# Reshaping a nanobody against an ISLre2 family transposase

The starting design is a nanobody (VHH) that sits against a mostly helical surface of an ISLre2 family transposase from Eubacteriales. The target sequence may represent a single domain of that protein.

Target: MINSIQHFQEQGVKNLTEIFSHYTDDLTKFAEMVYGVTKEVTKLGLSLIKEELESYDELLRKRQDLRKGWYIERRDETKLLTSLGEICYSRTYFHNKETGEYCYLLDRLMGLESHARIS

Starting nanobody: QVQLVETGGGLVQPGGSLKLSCAASGSGSSFNAMGWYRQAPGKQRELVATMLLNVLIYSEDSVKGRFTISRDNAKNTVYLQMNSLKPEDTAVYYCNAIYVFSFIEDYWGQGTQVTVSS

All structures and binding outcomes here are computed predictions, and none comes from an experiment. Residues are numbered sequentially along each chain, without an antibody numbering scheme.

All three of the nanobody's binding loops, the CDRs, meet the target. In CDR1, Asn32 hydrogen bonds to target Tyr56. CDR2 lays Leu52, Val55 and Leu56 across a hydrophobic patch that includes target Leu60, Leu105 and Leu109. CDR3 covers target Ile2, Ser55 and Leu59, and its Asp106 forms a salt bridge with target Arg63. That arginine also hydrogen bonds to the binder's Asn96 and framework Tyr37.

Each design applies one or two swaps to the running best, initially this nanobody, and is judged against it.

## Around target Arg63 and the neighbouring helical surface

The first design swaps leucine 56 to aspartate in CDR2 and phenylalanine 101 to tyrosine in CDR3. Predicted binding is weaker. Leu56 originally rests on target Leu105 and Leu109, and Phe101 on target Ile2. The variant has no reliable pose, so its contacts are unknown, but both swaps add polarity beside hydrocarbon side chains that cannot repay the loss of water.

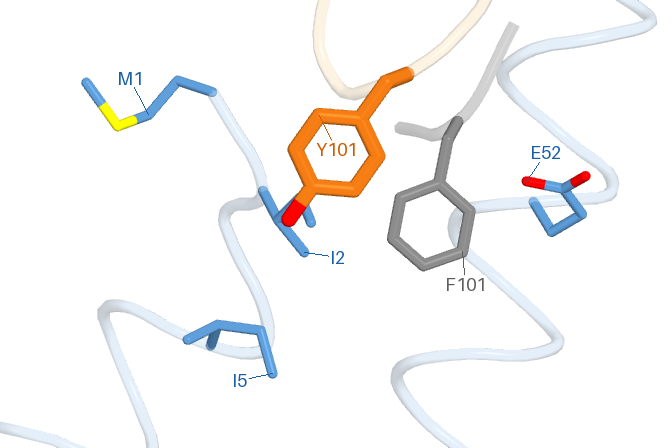
Phenylalanine 101 to tyrosine, laid onto the earlier pose near target Ile2, Ile5 and Glu52, with the old side chain gray, the new one orange and target residues blue. These views use one predicted model apiece and draw its polar contacts as dashes; the discussion ignores those that don't recur across predictions.

Changing asparagine 96 to histidine and aspartate 106 to glutamate, both in CDR3, is predicted to impair binding. Both original residues engage target Arg63, and the new complex cannot be modelled with confidence. Glutamate keeps the negative charge, which suggests that reach and geometry also matter around this arginine.

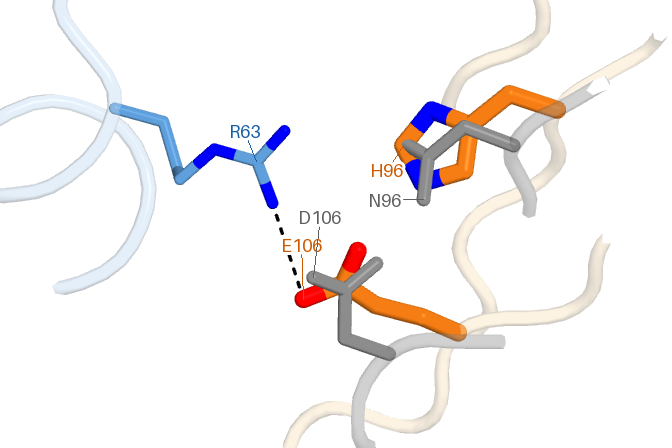
Aspartate 106 to glutamate and asparagine 96 to histidine, beside target Arg63.

With serine 102 to glycine and aspartate 106 to alanine in CDR3, predicted binding is much weaker. Ser102 lies against target Ile2 and Glu51 in the running best. No dependable pose emerges, but alanine cannot form the salt bridge to target Arg63. That is a likely cost, to which a more flexible, glycine-bearing loop may add.

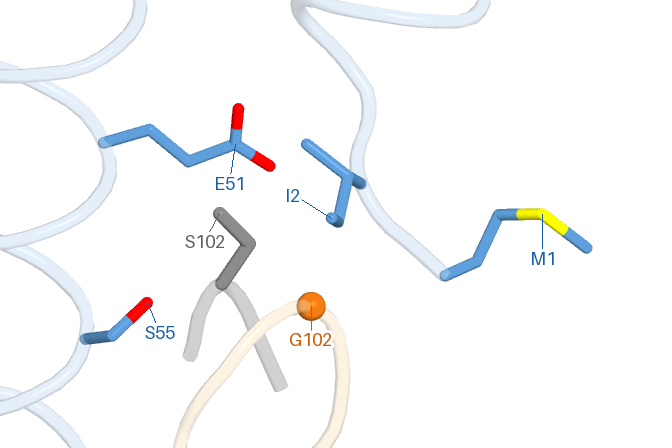
Serine 102 to glycine, laid onto the earlier pose near target Ile2, Glu51 and Ser55.

The next design takes asparagine 32 to tyrosine in CDR1 and isoleucine 104 to methionine in CDR3, and is predicted to diminish binding. The swaps put at risk Asn32's hydrogen bond to target Tyr56 and the fit of branched Ile104 against target Glu58 and Leu59. With the variant's placement uncertain, either could be responsible.

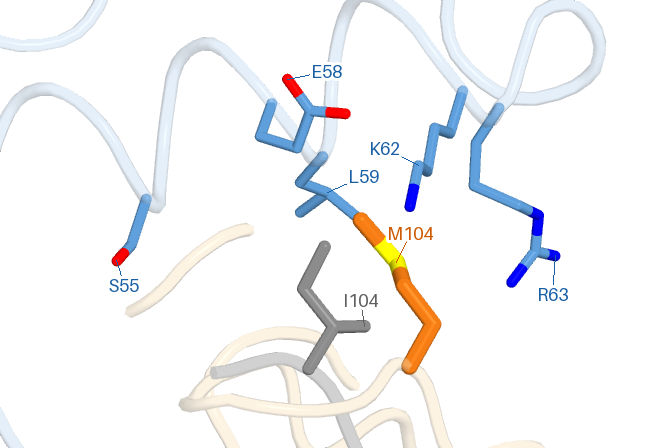
Isoleucine 104 to methionine, among target Glu58, Leu59 and Lys62.

A lone CDR3 swap, serine 102 to aspartate, gives weaker predicted binding. The serine touches target Ile2 and Glu51, so an aspartate would bring negative charge beside a hydrophobic residue and another acid. Repulsion is plausible, although there is no trustworthy pose to show it.

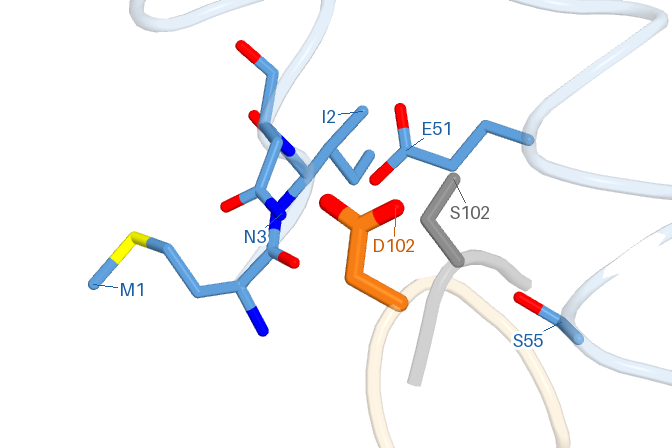
Serine 102 to aspartate, laid onto the earlier pose near target Ile2 and Glu51.

Swapping valine 55 to lysine in CDR2 is predicted to impair binding. Val55 nestles against target Arg108 and Leu109. The lysine's contacts are unresolved, but a long, positive side chain probably suits neither the like-charged arginine nor the nonpolar leucine.

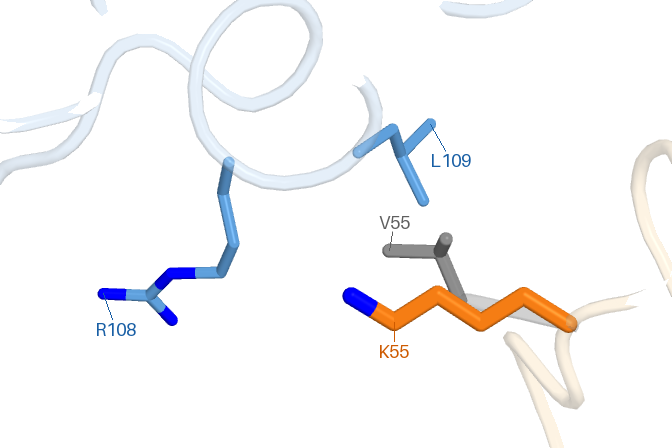
Valine 55 to lysine, beside target Arg108 and Leu109.

Asparagine 96 to tyrosine and phenylalanine 103 to leucine come together in CDR3, and predicted binding is weaker. Asn96 hydrogen bonds to target Arg63, while Phe103 touches target Ile2. The variant cannot be placed reliably. Tyrosine may crowd the polar cluster around the arginine, though the leucine's part cannot be separated out.

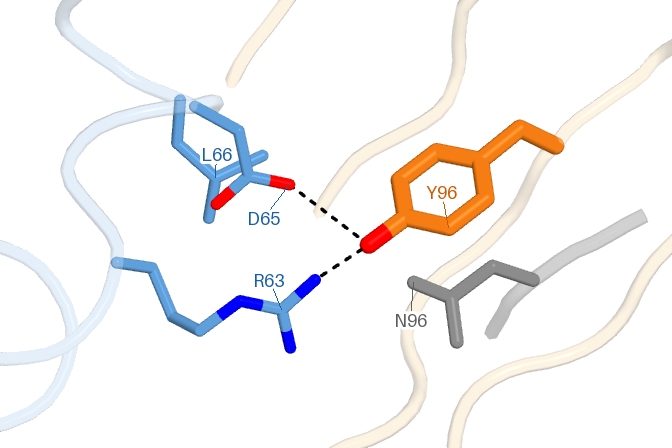
Asparagine 96 to tyrosine, near target Arg63, Asp65 and Leu66.

Pairing tyrosine 58 to glutamine in CDR2 with aspartate 106 to valine in CDR3 is predicted to diminish binding sharply. It removes a ring that lies against target Lys68 and the charge that pairs with target Arg63, and yields no convincing pose. Both designs that neutralize position 106 fare worse than the one with glutamate, which points to the salt bridge, although each carries a second swap.

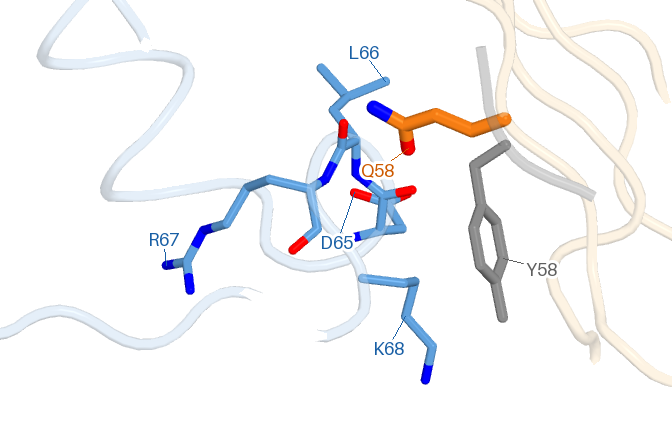
Tyrosine 58 to glutamine, laid onto the earlier pose near target Asp65, Leu66 and Lys68.

After leucine 53 to tryptophan in CDR2 and valine 100 to asparagine in CDR3, predicted binding is weaker. Leu53 leans on target Tyr56, and Val100 on target Ser55 and Leu59. Excess bulk at the first site or polarity at the second could be the cause, but the new pose is too uncertain to tell. The starting design remains the running best.

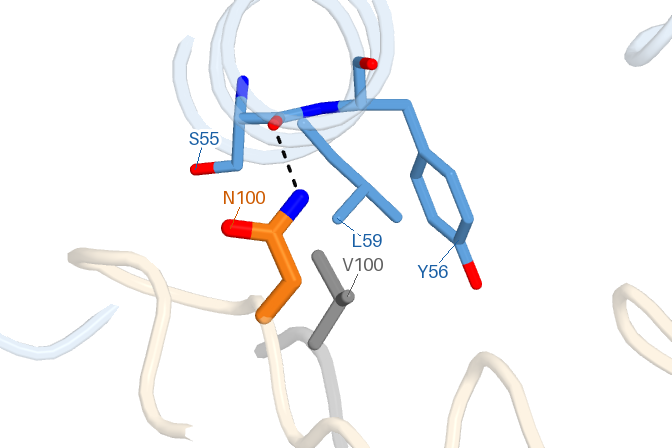
Valine 100 to asparagine, near target Ser55, Tyr56 and Leu59.

## The target's leucine patch and Tyr56

The next design swaps isoleucine 57 to tryptophan in CDR2. Predicted binding is stronger, and this becomes the running best. Ile57 has no steady contact with the target, whereas Trp57 reaches target Leu60, Leu105, Arg108 and Leu109 and hydrogen bonds to the backbone of target Leu66. Tryptophan seems suited here because its indole offers both a broad nonpolar face and an NH donor.

The pose also shifts. Binder Asn32 gains a backbone hydrogen bond to target Tyr56, Ile104 meets target Lys62, and framework Leu47 trades target Asp65 for Leu66. Binder Ala33 leaves target Leu66, and Thr50 loses its hydrogen bond to the backbone of target Asp65. Later swaps therefore act on a rearranged interface.

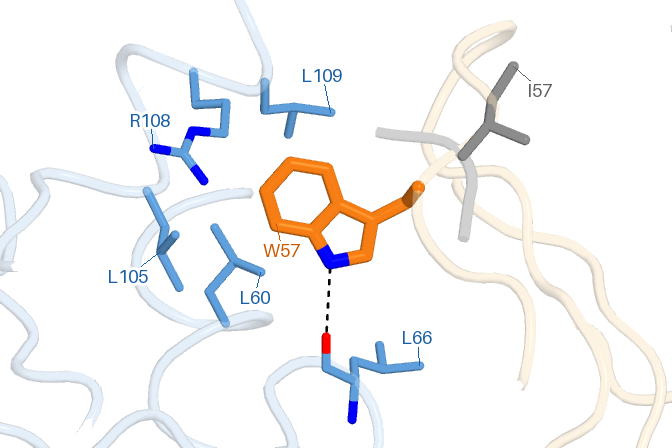
Isoleucine 57 to tryptophan, with the old binder laid onto the new pose, among target Leu60, Leu66, Leu105, Arg108 and Leu109.

With Trp57 carried forward, asparagine 32 to tryptophan in CDR1 and leucine 53 to valine in CDR2 are predicted to impair binding. Both original residues touch target Tyr56, with Asn32 also hydrogen bonding to it. Reshaping both at once may spoil the fit around that ring, though no reliable pose is available to check.

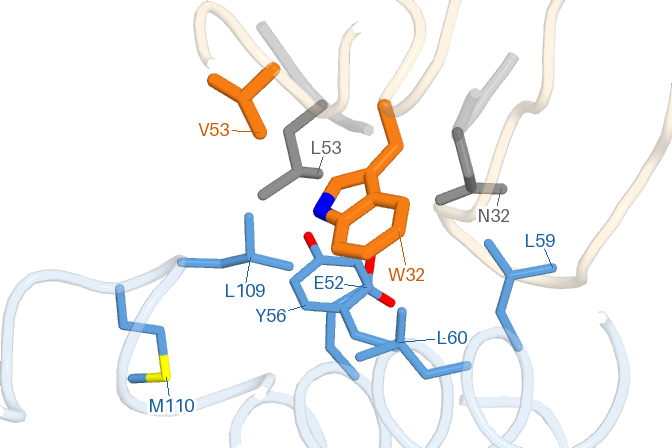
Asparagine 32 to tryptophan and leucine 53 to valine, near target Glu52, Tyr56 and Met110.

Combining asparagine 32 to aspartate with valine 100 to arginine makes predicted binding weaker. Arg100 forms a salt bridge with target Glu52 and hydrogen bonds to target Ser55 and Tyr56, and binder Phe101 gains contact with that serine. However, Asp32 only grazes target Tyr56, losing the asparagine's hydrogen bonds, and binder Ile98 leaves target Leu59. The new polar contacts apparently fail to make up for what is lost.

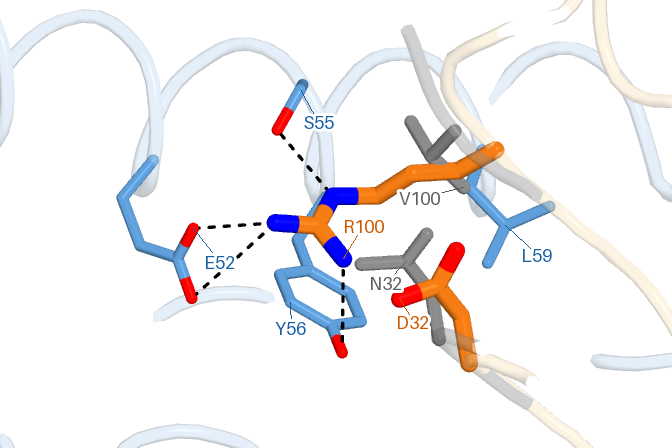
Valine 100 to arginine and asparagine 32 to aspartate, near target Glu52, Ser55, Tyr56 and Leu59.

On its own, asparagine 32 to arginine leaves predicted binding about the same. Arg32 still lies against target Tyr56 but exchanges the hydrogen bonds for a salt bridge to target Glu52, while binder Phe101 loses target Ile2. This looks like an even trade, and it shows that a long side chain can fit here. The running best keeps Asn32.

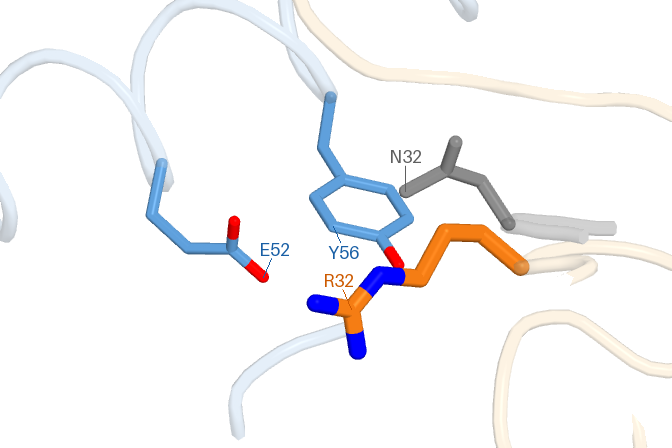
Asparagine 32 to arginine, beside target Glu52 and Tyr56.

Tryptophan 57 to leucine in CDR2, with phenylalanine 103 to glycine in CDR3, makes little difference to predicted binding. Leu57 touches target Leu60, Leu66 and Leu109 without the indole's hydrogen bond, and position 103 has no steady contact before or after. Binder Leu52 gains target Tyr56 and Phe101 gains target Ile5, while Asn32 loses its backbone hydrogen bond. Leucine thus seems able to serve the patch, at least alongside Gly103, but this design is not adopted.

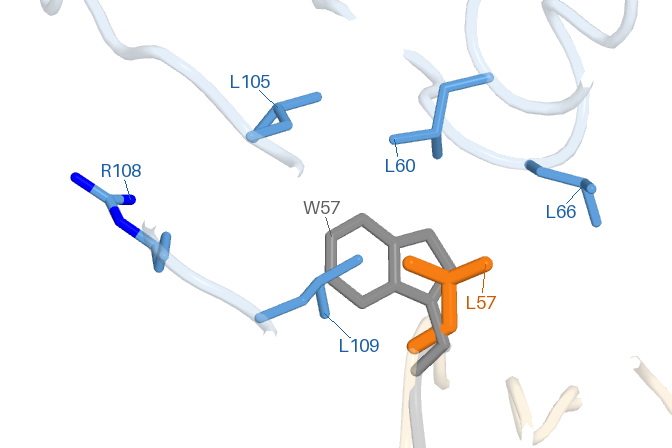
Tryptophan 57 to leucine, among target Leu60, Leu66, Leu105 and Leu109.

## Along CDR2 and the rim of the interface

The design with valine 55 to glycine in CDR2 and asparagine 96 to leucine in CDR3 has far weaker predicted binding. In the running best, Val55 rests on target Leu109, and Asn96 only brushes target Arg63. The variant has no dependable pose. Lost hydrophobic contact at 55 and a nonpolar group near the arginine are both possible causes.

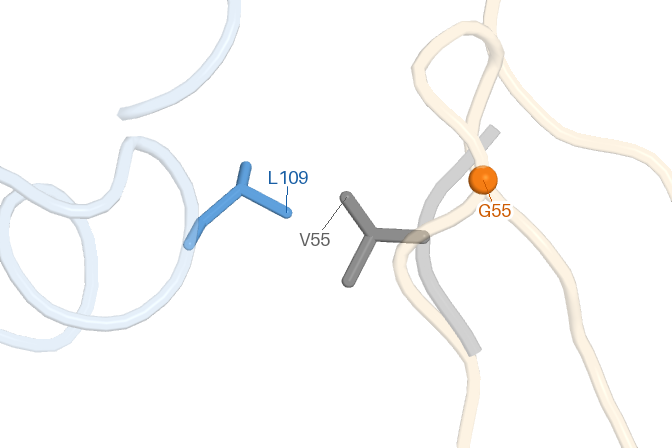
Valine 55 to glycine, laid onto the earlier pose beside target Leu109.

Swapping leucine 56 to proline in CDR2 and tyrosine 99 to arginine in CDR3 is predicted to boost binding, and both swaps join the running best. In the shifted pose, neither position steadily touches the target, before or after the change. Elsewhere, binder Leu52 gains target Leu59 and Leu60, while Asn32 loses a hydrogen bond to target Tyr56 and Tyr37 loses packing against target Asp65. Proline may help set the shape of CDR2, but the contacts do not clearly explain the gain.

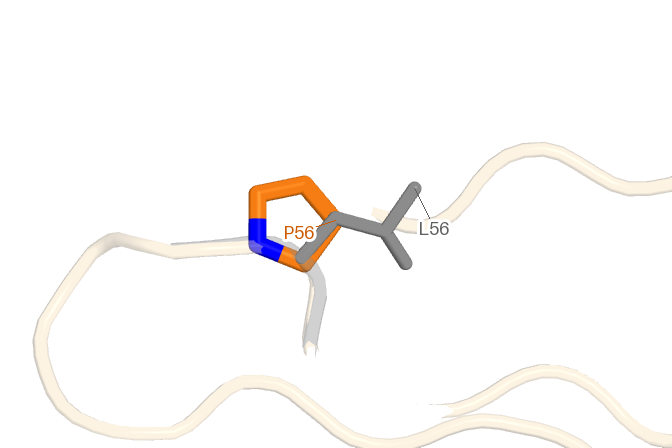
Leucine 56 to proline, with no target residue close enough to be drawn.

Next come leucine 53 to glycine in CDR2 and phenylalanine 103 to glycine in CDR3. The pair is predicted to improve binding and is carried forward. Leu53 had rested on target Tyr56 and Met110, whereas Gly53 only skims the tyrosine. Gly103 lightly touches target Glu58, where Phe103 had no steady partner. Binder Ile104 gains that glutamate, and Leu52 and Val100 lose target Leu59. These contacts offer no clear explanation; shedding bulk may let the loops settle more comfortably.

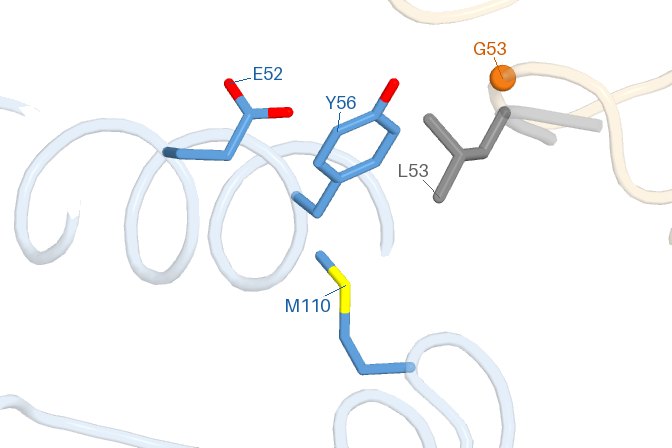
Leucine 53 to glycine, near target Glu52, Tyr56 and Met110.

With leucine 52 to methionine and valine 55 to serine in CDR2, predicted binding is weaker. Met52 keeps target Leu60 and Leu109 and adds Leu66, but Ser55 scarcely reaches Leu109. Although binder Tyr37 regains packing against target Asp65, Trp57 loses both target Leu60 and its hydrogen bond to the Leu66 backbone. Methionine may compete with the tryptophan for space, and serine probably covers the patch less well than valine.

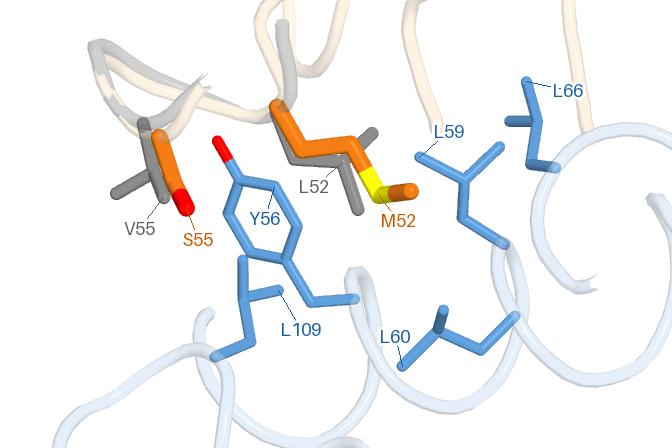
Leucine 52 to methionine and valine 55 to serine, near target Leu60, Leu66 and Leu109.

Serine 29 to threonine in CDR1 and tyrosine 58 to histidine in CDR2 leave predicted binding essentially unchanged. Neither residue at 29 has a steady target contact. His58, like the tyrosine, only grazes target Asp65 and Lys68, adding a light touch on Leu66, while binder Ile104 loses target Glu58. Both swapped positions appear peripheral in this pose, and the running best stands.

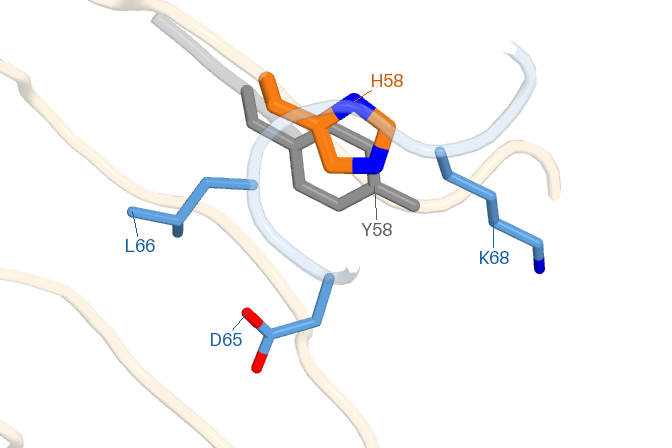
Tyrosine 58 to histidine, near target Asp65, Leu66 and Lys68.

## The whole interface

The best design overall carries leucine 53 to glycine, leucine 56 to proline, isoleucine 57 to tryptophan, tyrosine 99 to arginine and phenylalanine 103 to glycine. Its predicted binding is far stronger than the starting design's, and its interface is modelled with moderate confidence.

Final nanobody: QVQLVETGGGLVQPGGSLKLSCAASGSGSSFNAMGWYRQAPGKQRELVATMLGNVPWYSEDSVKGRFTISRDNAKNTVYLQMNSLKPEDTAVYYCNAIRVFSGIEDYWGQGTQVTVSS

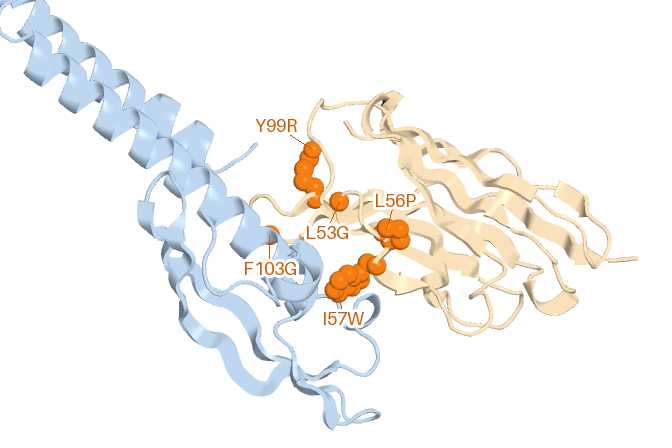
The whole final complex, with the target pale blue, the binder pale orange and side chains that differ from the start shown as orange spheres.

The predictions favor hydrophobic cover for target Leu60, Leu105 and Leu109, supplied by binder Leu52, Val55 and Trp57. Tryptophan 57, which also hydrogen bonds to the target backbone, is the only swap shown to help on its own, though leucine may be a workable alternative. Position 55 appears to need a compact nonpolar side chain: lysine fares worse alone, as do glycine and serine in combination with other swaps.

Around target Arg63, the predictions favor aspartate at binder position 106, supported by Tyr37 and with a small polar asparagine kept at 96. Binder Ile98, Val100, Phe101 and Ile104 provide nonpolar contact along target Leu59, Ser55, Ile2 and their neighbours. At target Tyr56, either asparagine or arginine serves at binder position 32. Pro56 with Arg99, and Gly53 with Gly103, are supported only as pairs.

The models argue against removing the charge at 106, placing an acid at 102 near target Glu51, or adding contacts that displace existing ones, especially those of Trp57 on the leucine patch.